The target was the methicillin resistance regulatory protein MecI from Planctomycetota.

Target sequence: MPPRPGLSKAELEIARIVWGLKSATVRQVHDALPVGRDVDFTTVQTYLKRLEEKGYLKVRLENRTRIYAPRVKPRTVIRETVDDLVERLFGGDAMPLMQHLVEEKEFTTADIEQLRSLLNRLEGDSDV

Starting minibinder sequence: SLPEIQEQMEIILMPLMVYARQEGDEELFRMAESALKAVEREGIRSPRAMKLFISALSYFESQ

In silico complex, binder last:
């Protein structure tokens, strides 16, 4: 069971911008979007609010303006995202695919140990 | 679904590349980039693409 709800692709995009800026207003995040990324101000505002509600960002008021900043380190966010996605992949539709690839003898003993170690690490990280 | 599995793998590999750049970890960046290219070009049924994906994740988790 993940400690925080997972992030969508759009939410990760917004979080990444805040990580780079260290702290940011909605306007600053909106202005920092890549060229060609057509996301309006209100949508950015909604994503920032969702990220704060999910526990990824913190917010403070400064001169009546909301300032968002990271609550958790980027590495922690990536680890939690990876754990969630890998658990869904290997606990769901991807597991039969992986079993097939292993049975085809395309995976060496080292490859299998890497996979086992990854899965064991994810299970250990879910413990308190 | 199978299209969702590939999309999920791509969703994780892109942030890993960004994270690697932010941390100055060129090895992680190259591993994640190679995995992403292989998944996109060869598909999720490719043993090579899957090995690259697992290796990038294993490296990240070991750090």

All structures and outcomes here were computed rather than measured, so every effect on binding is a prediction.

The first candidate carried phenylalanine in place of Glu61, in the binder's third helix, and scored level with the starting design, which remained the template for further mutation. Glutamate had formed salt bridges with the target's Arg79 and Arg121 but lay near the like charge of Asp83. Phenylalanine rested against target Val82, Asp83, Leu118 and Arg121, so added packing and relief of repulsion may have offset the lost bridges.

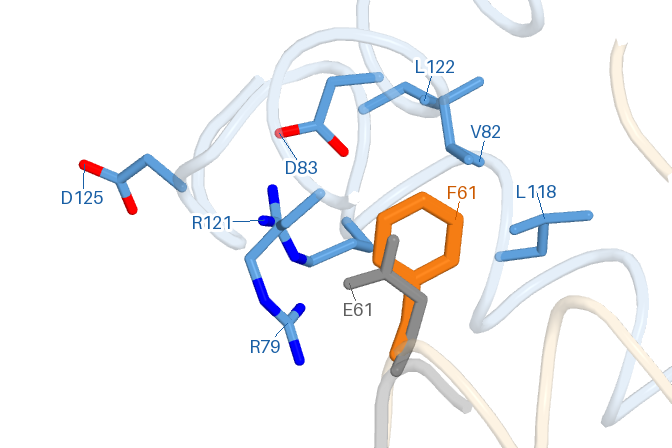
Phenylalanine (orange) in place of Glu61 (gray), with target residues in blue, including Arg79, Val82, Asp83 and Arg121. Dashes in these pictures mark polar contacts in a single prediction; the description keeps to bonds found in a majority of the models.

Glycine in place of Leu16, together with methionine in place of Leu57, left predicted affinity essentially unchanged, and neither was kept. Position 16, in the first helix, made no lasting contact with either residue present. In the third helix, methionine retained target Leu118 and traded Val86 for Val82, apparently an even hydrophobic exchange.

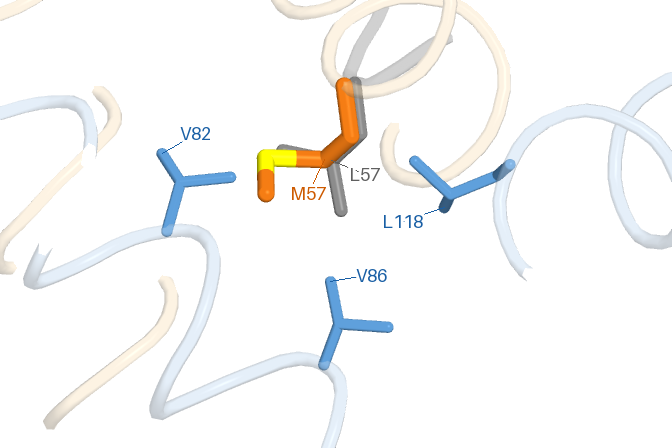
Methionine in place of Leu57, with target Val82, Val86 and Leu118.

A candidate with phenylalanine in place of Met9 and leucine in place of Ile12, both in the first helix, far outperformed the template in silico and replaced it. Methionine had only grazed target Leu89, whereas the aromatic ring lay against Leu85 and Leu89. Position 12 moved from target Val82 and Leu85 to Ile78, Thr81 and Val82. The binder also shifted, its Glu4 pairing with target Arg88. Fuller coverage of this largely hydrophobic surface probably helped, though this comparison could not separate the mutations.

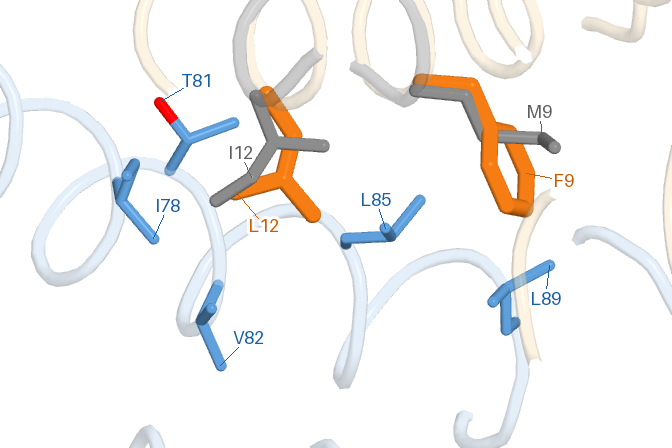
Phenylalanine in place of Met9 and leucine in place of Ile12, with the old binder superimposed on the new pose beside target Ile78, Thr81, Val82, Leu85 and Leu89.

With tyrosine in place of Ile11, in the first helix, predicted affinity fell. Isoleucine had touched target Ser8, Leu12 and Thr81. Tyrosine added a hydrogen bond to the backbone of that serine, but the binder moved and lost its salt bridge to target Arg88. Accommodating the larger ring may have cost more than the bond returned.

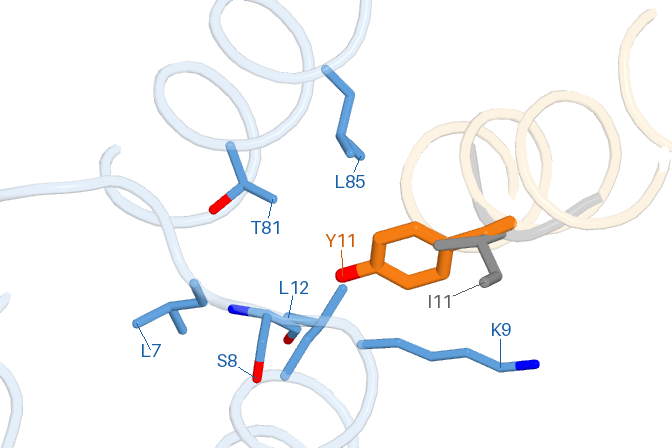
Tyrosine in place of Ile11, with the old binder superimposed on the new pose beside target Ser8, Lys9, Leu12 and Leu85.

Tyrosine in place of Ile44, in a binder loop, scored far below the template. Both side chains met target Leu97, so the local contacts did not explain the drop. The cost may have been indirect, since the binder's Leu2, Ile5 and Phe9 lost contact with target Leu97, Arg88 and Leu89, respectively.

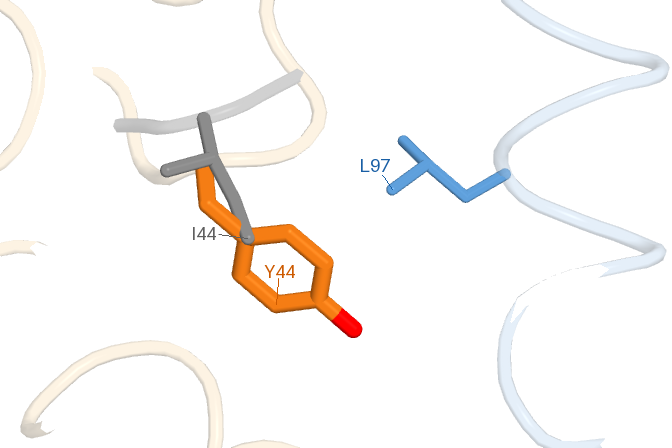
Tyrosine in place of Ile44, with target Leu97.

Isoleucine in place of Leu12 restored the binder's starting residue and was greatly inferior by the score. The side chain gave up target Ile78 for Leu85, and the salt bridge to target Arg88 disappeared. Because binder Phe9 remained, this candidate showed that leucine itself mattered. Isoleucine branches closer to the backbone, which suggested that shape counted here as well as hydrophobicity.

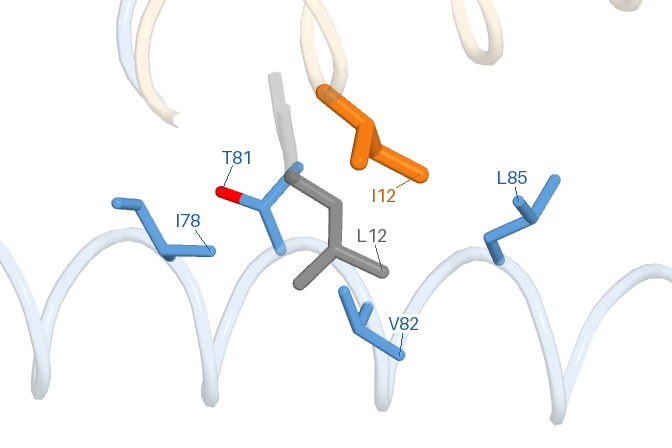
Isoleucine in place of Leu12, with target Ile78, Thr81, Val82 and Leu85.

Serine in place of Glu7, in the first helix, was predicted to diminish binding sharply. Glutamate had lain against target Lys9 and hydrogen-bonded to its backbone, while serine found no stable partner. It was probably too short, and it offered no negative charge to complement the lysine.

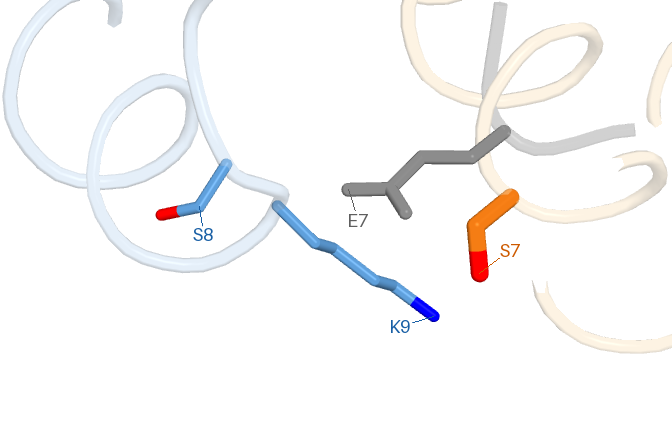
Serine in place of Glu7, with target Ser8 and Lys9.

Methionine in place of Lys51, in the third helix, scored above the template and was carried forward. Lysine had touched target Phe107, hydrogen-bonded to the backbone of Glu106 and formed a salt bridge with Asp111. Methionine simply nestled against Phe107 and Asp111. A nonpolar chain may have suited the aromatic neighbor better, since the cost of stripping water from a charge can cancel the benefit of its polar bonds.

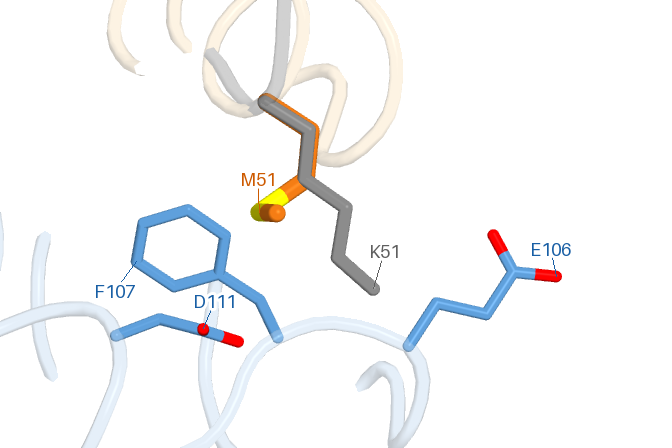
Methionine in place of Lys51, with target Glu106, Phe107 and Asp111.

Leucine in place of Glu61 underperformed the new template by a wide margin in silico. Glutamate at this stage lay against target Leu118 and Leu122 and paired with Arg121. The candidate could not be placed reliably on the target, so no new contacts were available to explain the result.

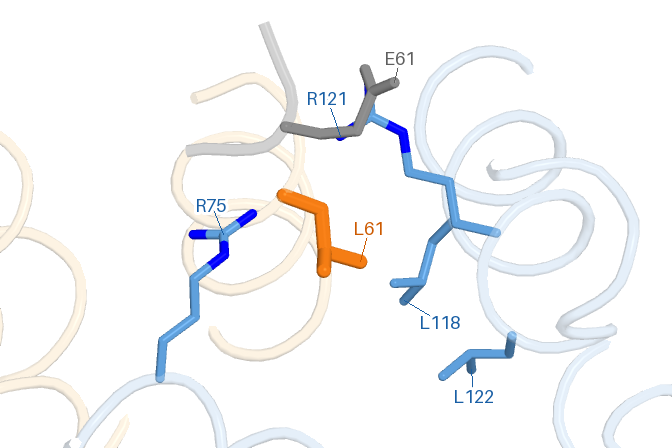
Leucine in place of Glu61, with target Arg75, Leu118, Arg121 and Leu122.

Histidine in place of Leu12, combined with valine in place of Ile44, scored far below the template. The original side chains had covered the target's Ile78, Thr81 and Val82 patch and its Leu97, respectively, but the candidate had no dependable modeled pose. Polar histidine may have suited that patch poorly, although neither mutation could be singled out.

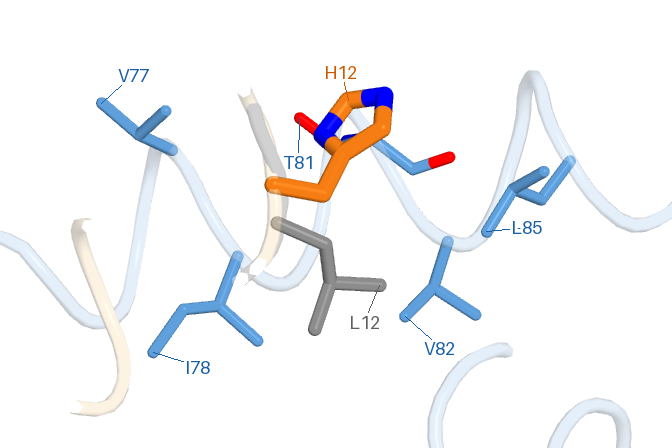
Histidine in place of Leu12, with the candidate superimposed on the earlier pose beside target Ile78, Thr81 and Val82.

With tyrosine in place of Glu61, predicted affinity fell steeply. The ring touched target Arg121 and Leu122 but lacked glutamate's salt bridge and its contact with Leu118, while binder Glu4 and Gln8 parted from target Arg88. Phenylalanine had been tolerated here in the starting design, so any need for glutamate seemed to depend on the template and its pose.

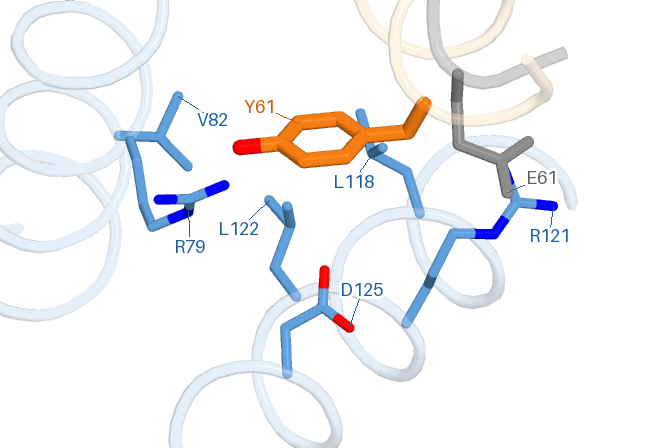
Tyrosine in place of Glu61, with target Leu118, Arg121 and Leu122.

Leucine in place of Pro15, in the first helix, was predicted to boost binding greatly, and this candidate became the template. Leucine kept proline's contacts with target Leu12, Trp19, Val77 and Ile78, though not Pro74. Nearby, binder Ile11 and Met14 reached target Lys9, and binder Tyr19 reached target Ile78. Proline lacks the backbone hydrogen used in helical bonding, so leucine plausibly steadied the helix while filling the same hydrophobic site.

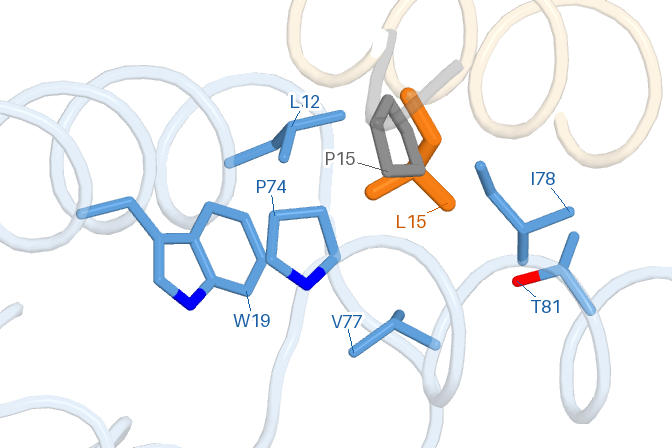
Leucine in place of Pro15, with target Leu12, Trp19, Pro74, Val77 and Ile78.

Glutamate in place of the binder's Leu12 was inferior by the score. It retained target Ile78 and hydrogen-bonded to Thr81 but lost Val82. The bond probably did not repay the cost of placing a charge among nonpolar side chains.

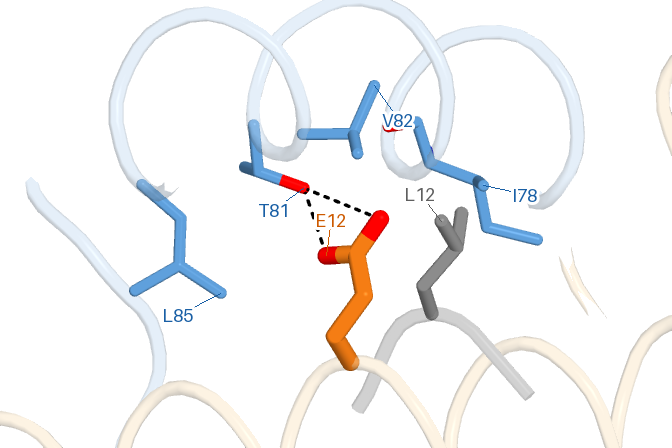
Glutamate in place of Leu12, with target Ile78, Thr81, Val82 and Leu85.

Phenylalanine in place of Pro47, early in the third helix, underperformed in silico. Proline had fitted against target Glu104, Glu106 and Phe107, whereas phenylalanine reached only Glu106. Proline is well tolerated at the beginning of a helix, and its compact ring may have matched this target loop better.

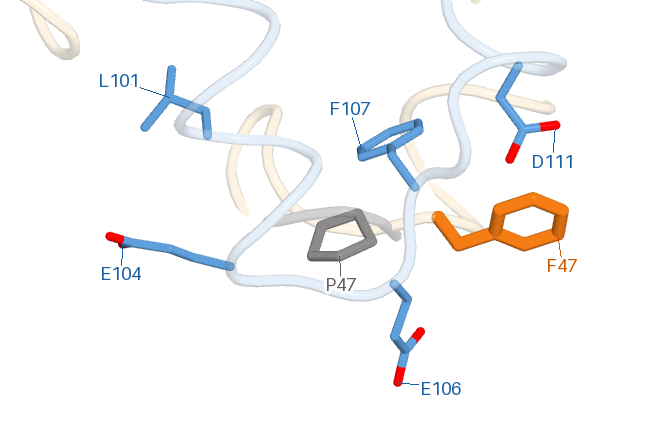
Phenylalanine in place of Pro47, with target Glu104, Glu106 and Phe107.

Arginine in place of Met50, also in the third helix, lowered predicted affinity. Methionine had contacted target Leu101 and Phe107. Arginine kept Phe107 and paired with Asp111 but left Leu101, and the binder's loop lost contact with target Leu97 and His100. The new salt bridge apparently did not compensate for the lost packing.

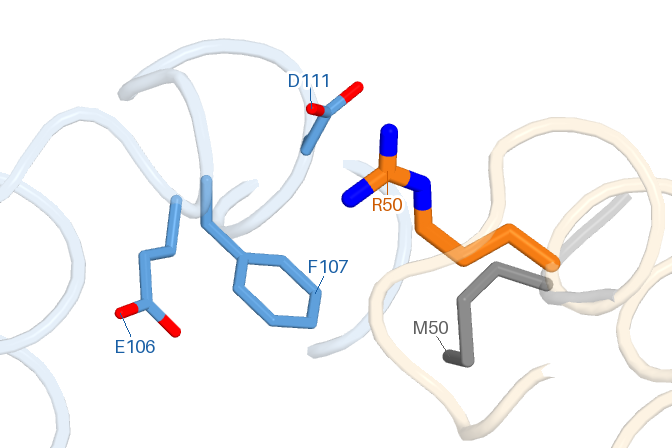
Arginine in place of Met50, with the old binder superimposed on the new pose beside target Glu106, Phe107 and Asp111.

Glutamine in place of Tyr19, paired with tryptophan in place of Ser46, scored on a par with the template, which was retained. In the first helix, glutamine kept target Ile78 but lost Arg75. In the loop, tryptophan only brushed target Leu101, as serine had. Both positions may have been permissive, or the effects may have canceled.

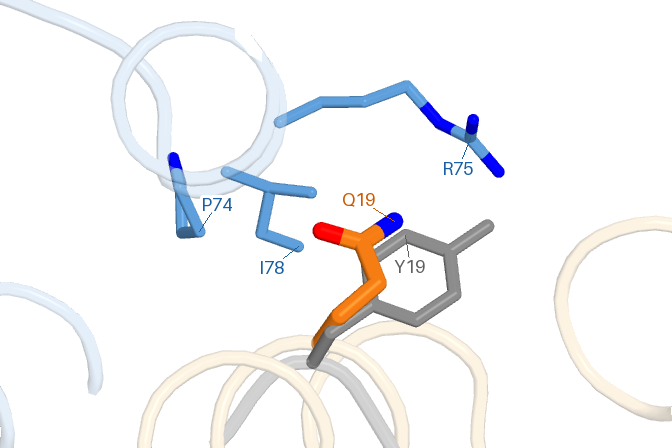
Glutamine in place of Tyr19, with target Pro74, Arg75 and Ile78.

The best design overall carried phenylalanine in place of Met9, leucine in place of Ile12, leucine in place of Pro15 and methionine in place of Lys51. It scored far above the start, and its interface was modeled with confidence.

Final sequence: SLPEIQEQFEILLMLLMVYARQEGDEELFRMAESALKAVEREGIRSPRAMMLFISALSYFESQ

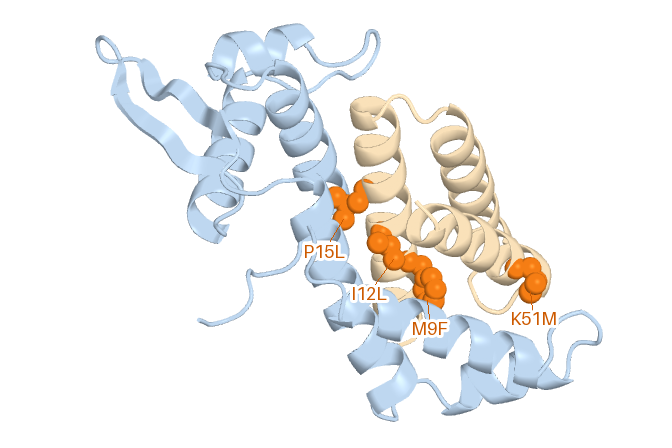
The final complex, with the target pale blue, the binder pale orange and the side chains that differ from the start as orange spheres.

The predictions favored a binder with hydrophobic faces on its first and third helices. On the first, the best-supported choices were leucine at position 12, against target Ile78, Thr81 and Val82, and leucine at position 15, against target Leu12, Trp19, Val77 and Ile78. Binder Phe9 covered target Leu85 and Leu89, although its own contribution was not established. In the loop and third helix, the preferred residues were isoleucine at 44, compact proline at 47 and methionines at 50 and 51, together covering target Leu97, Leu101 and Phe107. Glutamate was favored at 7, beside target Lys9, and in the later templates at 61, beside target Arg121. The predictions argued against proline at 15, charge or branching near the backbone at 12, a short side chain at 7, positive charge at 50 and 51, and bulky aromatic rings at 11, 44 and 47.